Target, a TIGR02001 family outer membrane protein from a gammaproteobacterium: MNKKFVSAWKSAAAGAVLLGGMGAAHGAEVSANVTLATDYSFRGVSQTDREGAIQGGFDVAFDSGLYIGTWSSNVEFGEVSQELDLYIGYAGEINENLSYDVNYVRFEYPGGGSDLDYNEFGASLSFADFTVGLIYSNEYFALDDVSWFYPYVQYSLGLPNEASLDFHVGLSSVDDNSSDDWVSAFGDEEVIDYGVTYTMPFHGVDIGIGIVGTDADGSDGCDKLCELRPILSLSKSL

Starting minibinder: MTIFEKRFLAKIREKFKAVLRRHEDEDADSEEYEEAFRRMFEGVISGEATLEELRSFLEVMREYYGEDNEEFDEMFRLLDLI

Backbone model:
Amino acid sequence: MNKKFVSAWKSAAAGAVLLGGMGAAHGAEVSANVTLATDYSFRGVSQTDREGAIQGGFDVAFDSGLYIGTWSSNVEFGEVSQELDLYIGYAGEINENLSYDVNYVRFEYPGGGSDLDYNEFGASLSFADFTVGLIYSNEYFALDDVSWFYPYVQYSLGLPNEASLDFHVGLSSVDDNSSDDWVSAFGDEEVIDYGVTYTMPFHGVDIGIGIVGTDADGSDGCDKLCELRPILSLSKSL
Amino acid sequence: MTIFEKRFLAKIREKFKAVLRRHEDEDADSEEYEEAFRRMFEGVISGEATLEELRSFLEVMREYYGEDNEEFDEMFRLLDLI
């Protein structure tokens, strides 16, 4: 039986993405994923100017709970067109009802030099159909001395015919006195993002129909990139 | 201007402020240049100034702070990405 590995940071970053759960690892397992999406939403914010994205990556998971991987998408950051993420983490079960993930992610933007690259540290707990987590960066937005915290909650509801309905809510929070650029972009030191995605299997691929948004949809910096909008996706785990 | 283009501008501002800070004890004009930059930066954000005007401002500052050429090269590279 193919158990699909989905790292906690991808689930938290993409919003209402189905968390595949912690599967038993036997030795080192290599997996891959590919997604076509009408929009790359990152914590509710379009990274592709609300245009389509091709995304994917590779993961290696070990019996110990250690995992490493990479993930990439096209982006629309002026002349910068690619995001490349590198990550390492550790995941496991505390008991039959409770699991955890701790991770580190390096976000890189080929063609933009090192000035846009930054790091995040994350931790999450999963129990029943919930996941709760926290992400931190001390160089968020690739700016020195900008501390950013991101608590989030996710809930997955199983539906008939192997479909699911996945909910996500997150809160971005930055320090007030070092946050002028953040507030200029989002209108507030705190931004809530949210989404719901209906996912169903269809002939070997997963079809996703989702809605995502933020409470920053009136700001000068993200306006339509941050507003409530639908996202369609096709995904395949390999 | 999107949040991502503003991100490039914010990096340019950080680099320019670092140049000004290195010279603040020896250069009485650094406060005036910081204010001029602030007005230019706000003008680009609001659309009242152009990226070409920002580039021209930085070229003048490069000549004035010639010992900081590498930082200005990085600022121009970031500006080219917008």

The site mixes hydrophobic target residues, including Phe77, Phe141, Leu143 and Phe186, with acidic ones such as Asp115, Asp144 and Asp181. The binder lays its first helix across them, while its fourth helix reaches Glu79, Val80, Gly112 and Asp115. All structures and changes in binding here come from computation, not experiment. Each round mutates the parent sequence, the best design up to that point, and is compared with it.

What happens if the binder's Phe8 goes to Trp and Lys15 to Glu? Predicted affinity decreases sharply, and the parent sequence stays. Phe8 rests on the target's Phe77, Val80 and Leu116, and Lys15 pairs with Asp115. The variant cannot be placed reliably, but crowding and charge repulsion are both plausible.

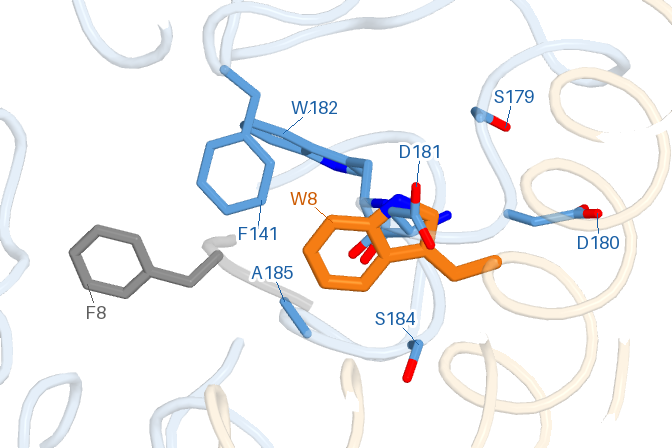
Phe8 to Trp, overlaid on the earlier pose with target Phe141, Trp182 and Ala185; in close-ups, old side chains are gray, new ones orange and target residues blue. Each close-up shows one of several predicted models, with close polar atoms joined by dashes; a bond that most other predictions lack is treated as absent in the text.

How about Arg13 to Gln, Phe41 to Arg and Leu81 to Gln? The design ranks worse and is dropped. Its position on the target is uncertain, though neutral Gln13 cannot keep the salt bridge to Asp181, and Gln81 is probably a poorer partner for Val80. Phe41 has no consistent contact to lose.

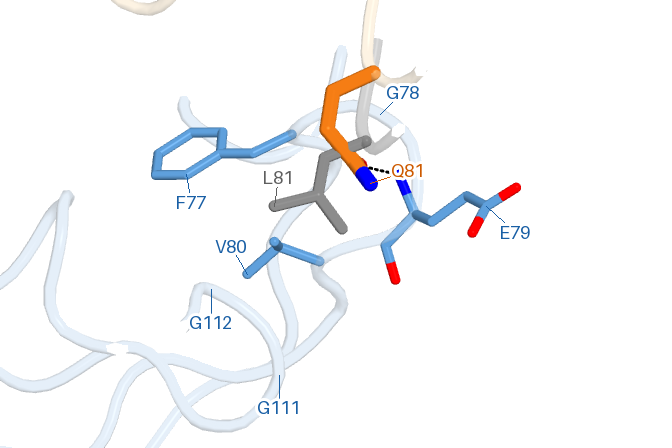
Leu81 to Gln, with target Glu79, Val80 and Gly112.

Suppose we take Phe4 to Ala, Phe41 to Ile and Asp80 to Ile? Computed binding goes down steeply, so none is kept. No trustworthy complex emerges. The binder's Asp80 only grazes the target, but Phe4 covers Ser46, Gln47, Phe77 and Leu225, a surface alanine is presumably too small to fill.

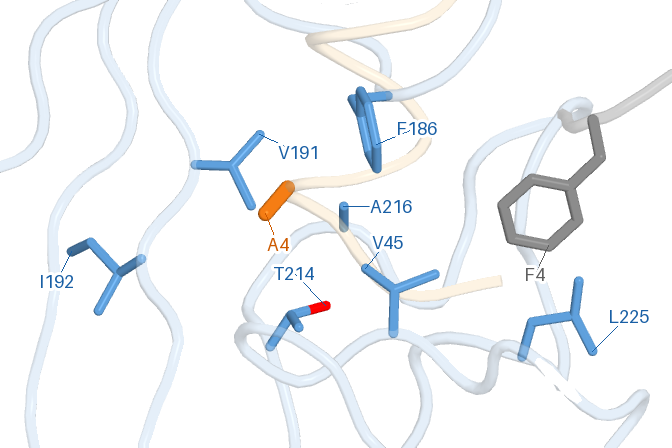
Phe4 to Ala, overlaid on the earlier pose with target Val45, Phe186 and Leu225.

What do Arg77 to Tyr and Leu81 to Tyr do in the fourth helix? The modelled interaction gets weaker, and the parent sequence stands. The binder's Arg77 pairs with Asp115 and hydrogen-bonds to the Gly112 backbone, while Leu81 lies against Val80 and Gly112. The new arrangement is unclear, but the lost positive charge may matter.

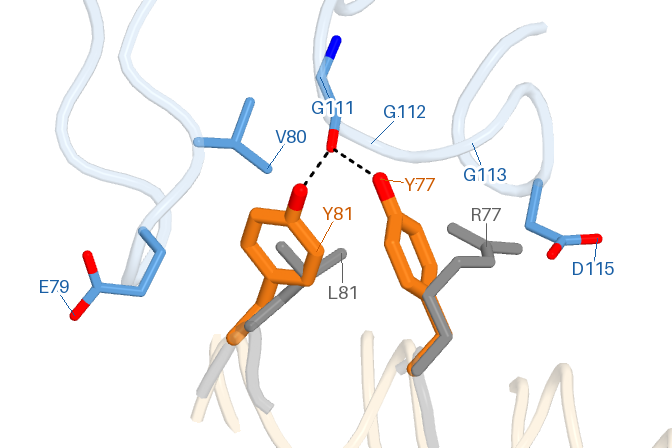
Leu81 to Tyr and Arg77 to Tyr, with target Val80, Gly112 and Asp115.

And Phe8 to Trp with Lys11 to Glu? This pair ranks far worse and is discarded, with no dependable binding geometry. Lys11 touches Asp115, Ala142 and Leu143, so glutamate would put acid beside acid. Both Trp8 variants also reverse a charge, which leaves the ring's own effect unknown.

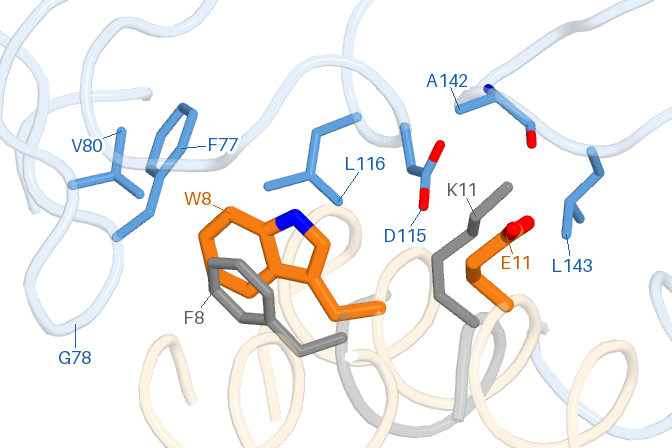
Phe8 to Trp and Lys11 to Glu, with target Phe77, Asp115 and Leu116.

What follows from Arg7 to Phe, Arg13 to Asp and Glu14 to Lys? Predicted affinity decreases greatly, and we keep the parent sequence. Lys14 might suit nearby Asp144, but Phe7 cannot make arginine's hydrogen bond to the Phe141 backbone, and Asp13 would face Asp181. Without a credible complex, these remain inferences.

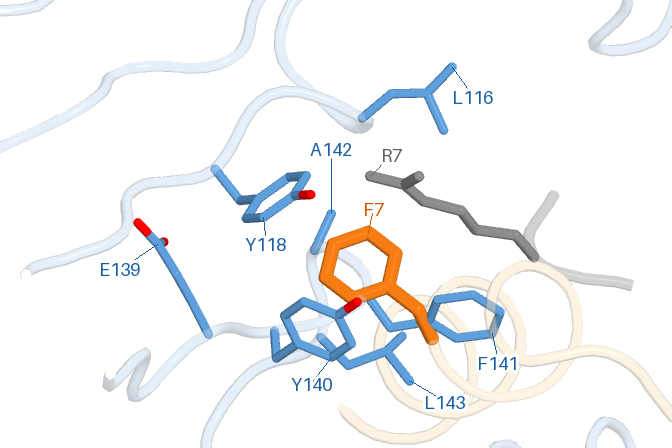
Arg7 to Phe, overlaid on the earlier pose with target Tyr118, Phe141 and Leu143.

Where do Glu14 to Val, Phe41 to Ile and Leu81 to Tyr lead? The modelled interaction gets much weaker, and all are dropped. Valine removes a negative charge near Asp144, yet the binder finds no convincing placement. The old contacts do not tell us which mutation is responsible.

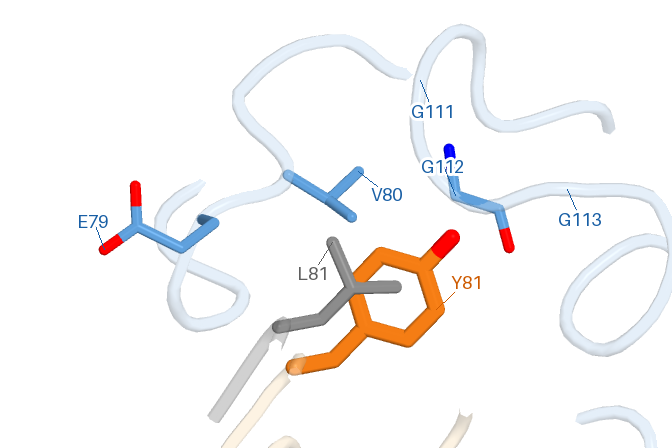
Leu81 to Tyr, with target Glu79, Val80 and Gly112.

What of Arg13 to Lys, Lys17 to Arg and Ile82 to Met? Computed binding goes up, making this the parent sequence. Lys13 keeps the Asp181 salt bridge, position 17 still has no lasting contact, and Met82 merely brushes Gly78, as isoleucine does. Elsewhere Lys6 gains Ser184, while Thr2 leaves Leu225 and Phe8 leaves Val80. These shifts do not clearly explain the gain.

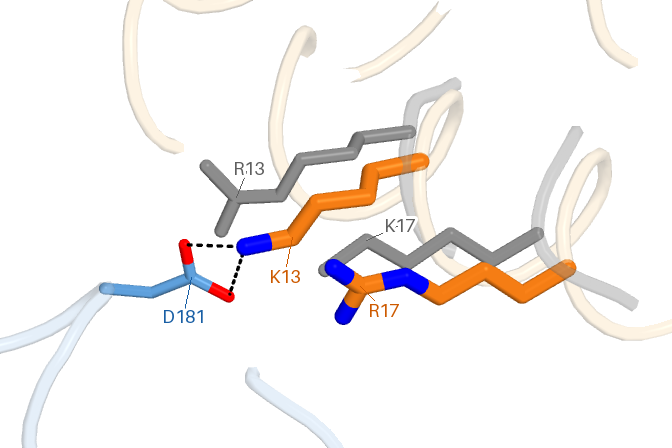
Arg13 to Lys and Lys17 to Arg, with target Asp181.

How does the binder take Ile3 to Trp and Phe4 to His? It ranks far worse, and neither is carried forward. Ile3 sits on Ala185, Phe186, Gly221 and Cys222, and Phe4 on Gln47, Phe77 and Leu225. Changing both neighbours may unsettle this end of the helix, but no reliable structure shows how.

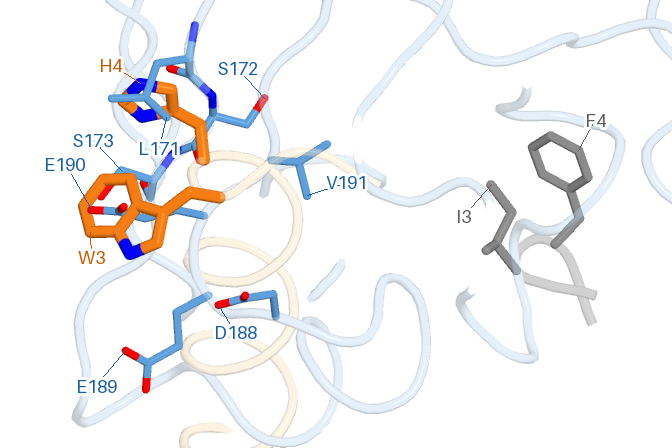
Ile3 to Trp and Phe4 to His, overlaid on the earlier pose with target Asp188, Glu189 and Val191.

What comes of Phe4 to Tyr, Lys13 to Arg and Glu14 to Gln? Predicted affinity increases, and the variant becomes the parent sequence. Tyr4 keeps the ring's packing and adds hydrogen bonds to the Ser46 and Asp49 backbones. Arg13 reaches Asp180 and Ser184 as well as Asp181. Gln14 sheds the charge beside Asp144, keeps the bond to its backbone and adds one to Asp181. Any of the three could contribute.

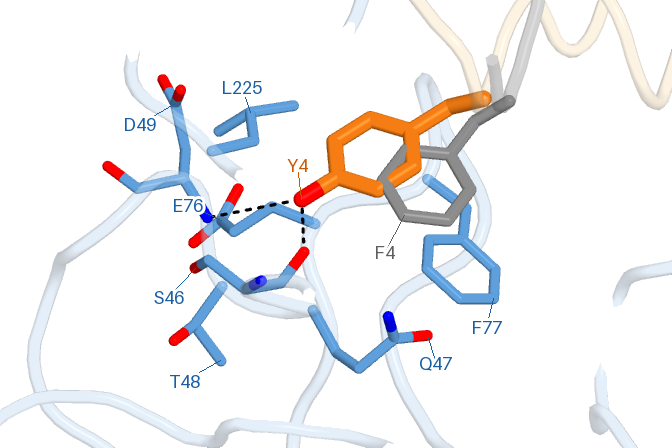
Phe4 to Tyr, with target Ser46, Asp49 and Phe77.

What about Ile3 to Phe with Ala10 to Ile? The modelled interaction gets weaker, so the parent sequence holds. Phe3 spreads onto Phe141, Phe186 and their neighbours but loses the backbone hydrogen bond to Gly221. Ile10 adds Asp181, Ser184 and Ala185, while Lys6, Lys11 and Phe41 each lose a partner. The extra packing may come at the cost of the overall fit.

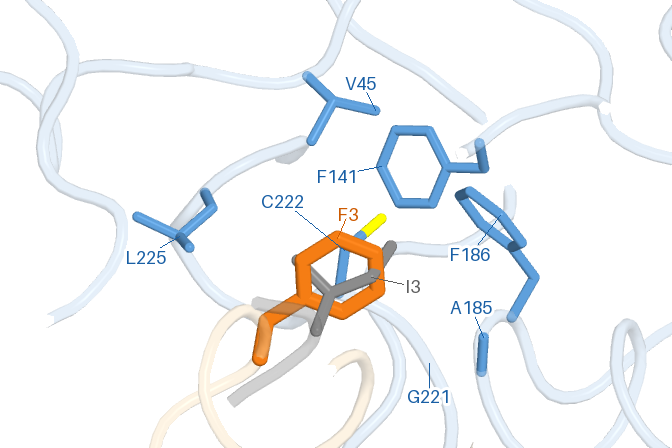
Ile3 to Phe, with target Phe141, Phe186 and Gly221.

Suppose Tyr4 goes to Phe, Lys11 to Arg and Phe41 to Leu? Computed binding goes down, and the set is dropped. Phe4 loses tyrosine's hydrogen bonds, and Leu41 leaves Ser184 and Ala185, which Phe41 touches in this parent. Arg11 trades Leu143 packing for a bond to the Asp115 backbone, apparently too little to compensate.

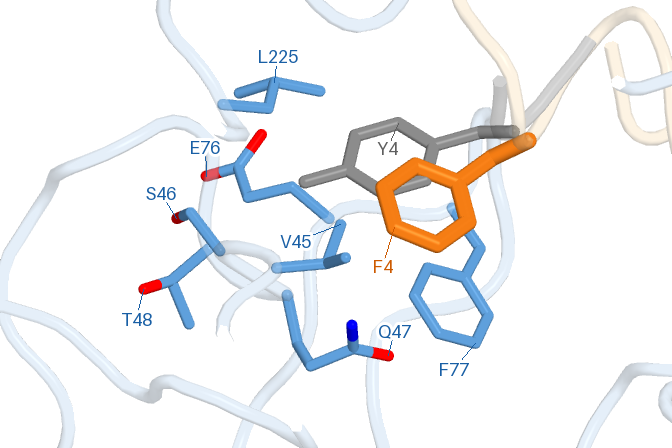
Tyr4 to Phe, with target Ser46, Gln47 and Phe77.

How do Tyr4 to Ile, Arg13 to Asn and Leu81 to Tyr fare? They rank far worse and are not kept. Ile4 touches only Phe77. Asn13 replaces its salt bridges with a hydrogen bond to Asp181, and Arg17 loses the pairing with Asp180 that it has in this parent. Tyr81 still meets Val80 and Gly112 but drops the backbone bond to Glu79. All three positions plausibly share the cost.

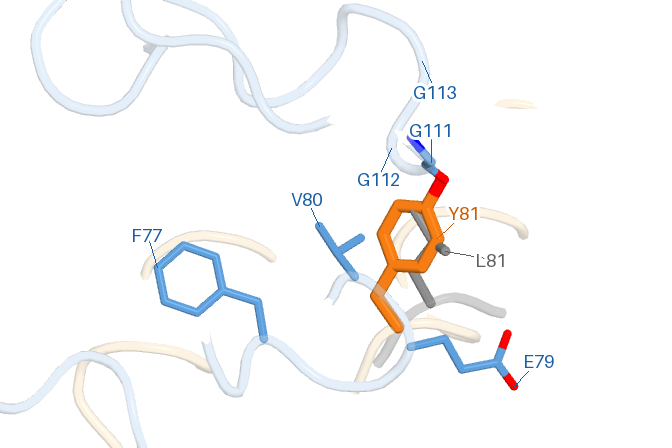
Leu81 to Tyr, with target Glu79, Val80 and Gly112.

What happens with Ile3 to Trp and Arg17 to Lys? The modelled interaction gets stronger, giving a new parent sequence. Trp3 moves from Val45 onto Phe141, Phe186 and Cys222 and, unlike Phe3, preserves the Gly221 backbone bond. Lys17 keeps the bridges to Asp180 and Asp181, while Tyr4 shifts toward Gly78. The aromatic packing is the likelier cause, though its earlier showing beside His4 suggests that Trp3 depends on context.

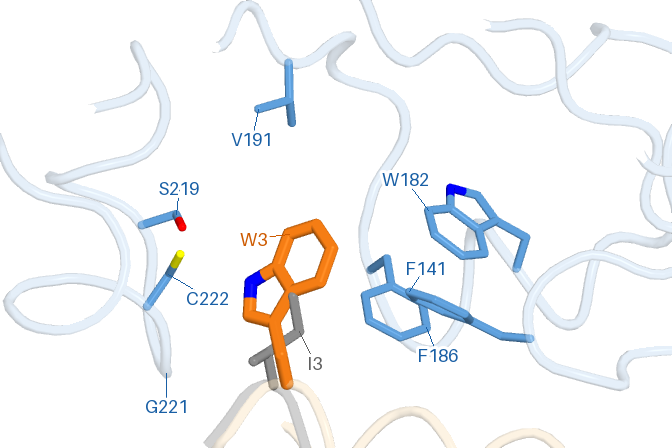
Ile3 to Trp, with target Phe141, Phe186 and Cys222.

And if we take Trp3 to Ile, Tyr4 to Phe and Met82 to Ile? Predicted affinity decreases, leaving the parent sequence in place. Ile3 gives up Phe141 and Phe186, Phe4 loses the Gly78 backbone bond, and position 82 stays marginal. New backbone hydrogen bonds from Arg7 seem not to cover these losses.

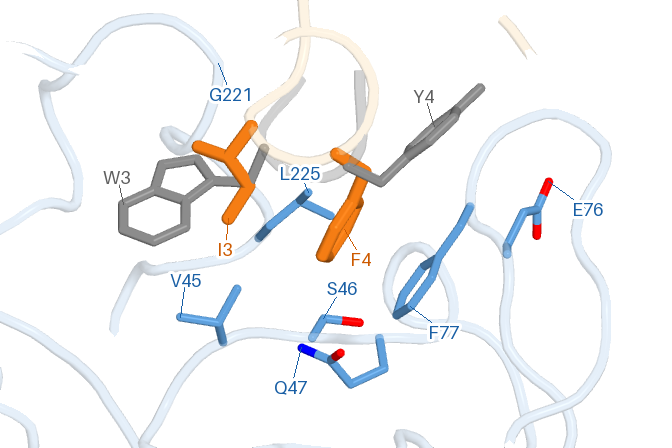
Trp3 to Ile and Tyr4 to Phe, with target Val45, Phe77 and Gly221.

What do Arg13 to Lys, Ser30 to Thr and Glu74 to Arg bring? Computed binding goes down markedly, and they are discarded. Arg13 engages Asp180, Asp181 and Ser184, Ser30 has no regular contact, and Glu74 lies near Asp115. Lysine at 13 served earlier, and Arg74 ought to suit an acid, so with no secure placement the result stays unexplained.

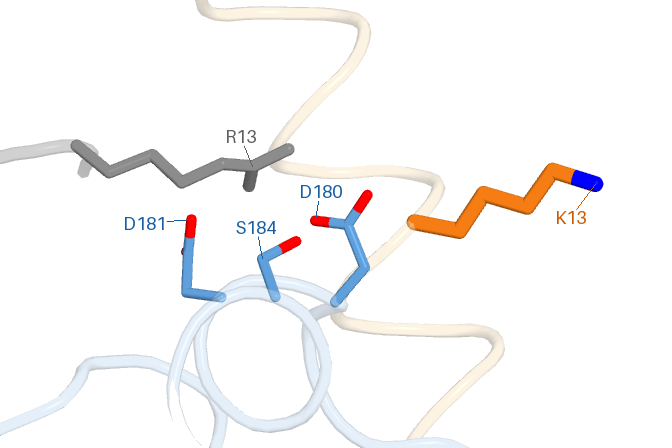
Arg13 to Lys, overlaid on the earlier pose with target Asp180, Asp181 and Ser184.

How about Tyr4 to Met, Lys11 to Tyr and Leu81 to Asn? The variant ranks far worse, and the parent sequence remains. Its geometry is uncertain, but it removes the ring on Phe77, the positive charge beside Asp115 and the hydrophobic side chain on Val80, any of which could matter.

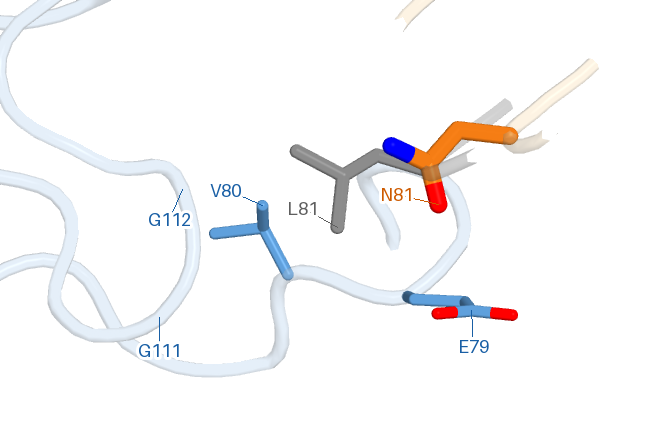
Leu81 to Asn, with target Glu79, Val80 and Gly112.

What results from Tyr4 to His, Ala10 to Leu and Ile45 to Leu? Predicted affinity is about the same, so the parent sequence is retained. His4 keeps Phe77 and bonds to the Ser46 backbone instead of Gly78. Both leucines broaden their packing, but Arg13 loses Asp180 and Ser184. Gains and losses appear to cancel.

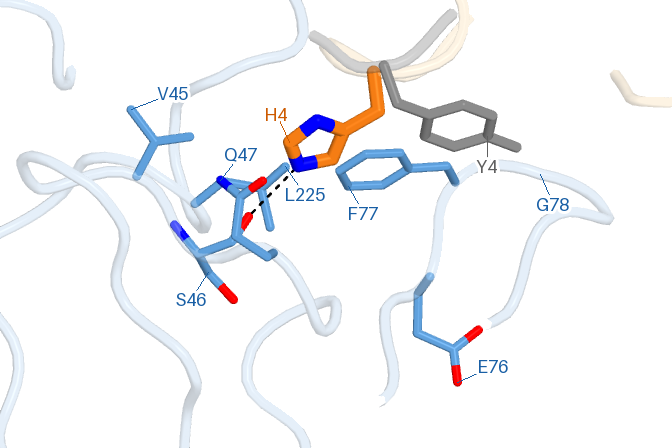
Tyr4 to His, with target Ser46, Phe77 and Gly78.

The best design is therefore the one from the round that paired Trp3 with Lys17. It ranks far better than the start and has a confidently modelled interface. Its net mutations are Ile3 to Trp, Phe4 to Tyr, Glu14 to Gln and Ile82 to Met.

Final sequence: MTWYEKRFLAKIRQKFKAVLRRHEDEDADSEEYEEAFRRMFEGVISGEATLEELRSFLEVMREYYGEDNEEFDEMFRLLDLM

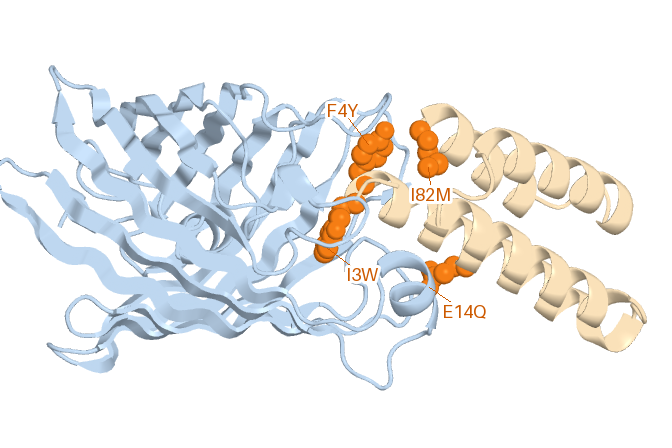
The final complex, with the target pale blue, the binder pale orange and side chains that differ from the start as orange spheres.

So what does this target want? The predictions favor a first helix anchored by Trp3 on Phe141 and Phe186, with its backbone bonded to Gly221, and by a hydrogen-bonding ring at position 4 on Phe77. They favor positive residues at 11, 15 and 77 near Asp115, and at 13 and 17 near Asp180 and Asp181, with neutral Gln14 beside Asp144. Arg7 on Phe141, Phe8 on Leu116, Phe41 on Ala185 and Leu81 on Val80 complete the fit.

The modelled results argue against acids at 11, 13 or 15, non-aromatic residues at 4 and replacing Leu81, and they show no gain from extra bulk at 10. Every round combines mutations, so these preferences for individual positions remain inferences.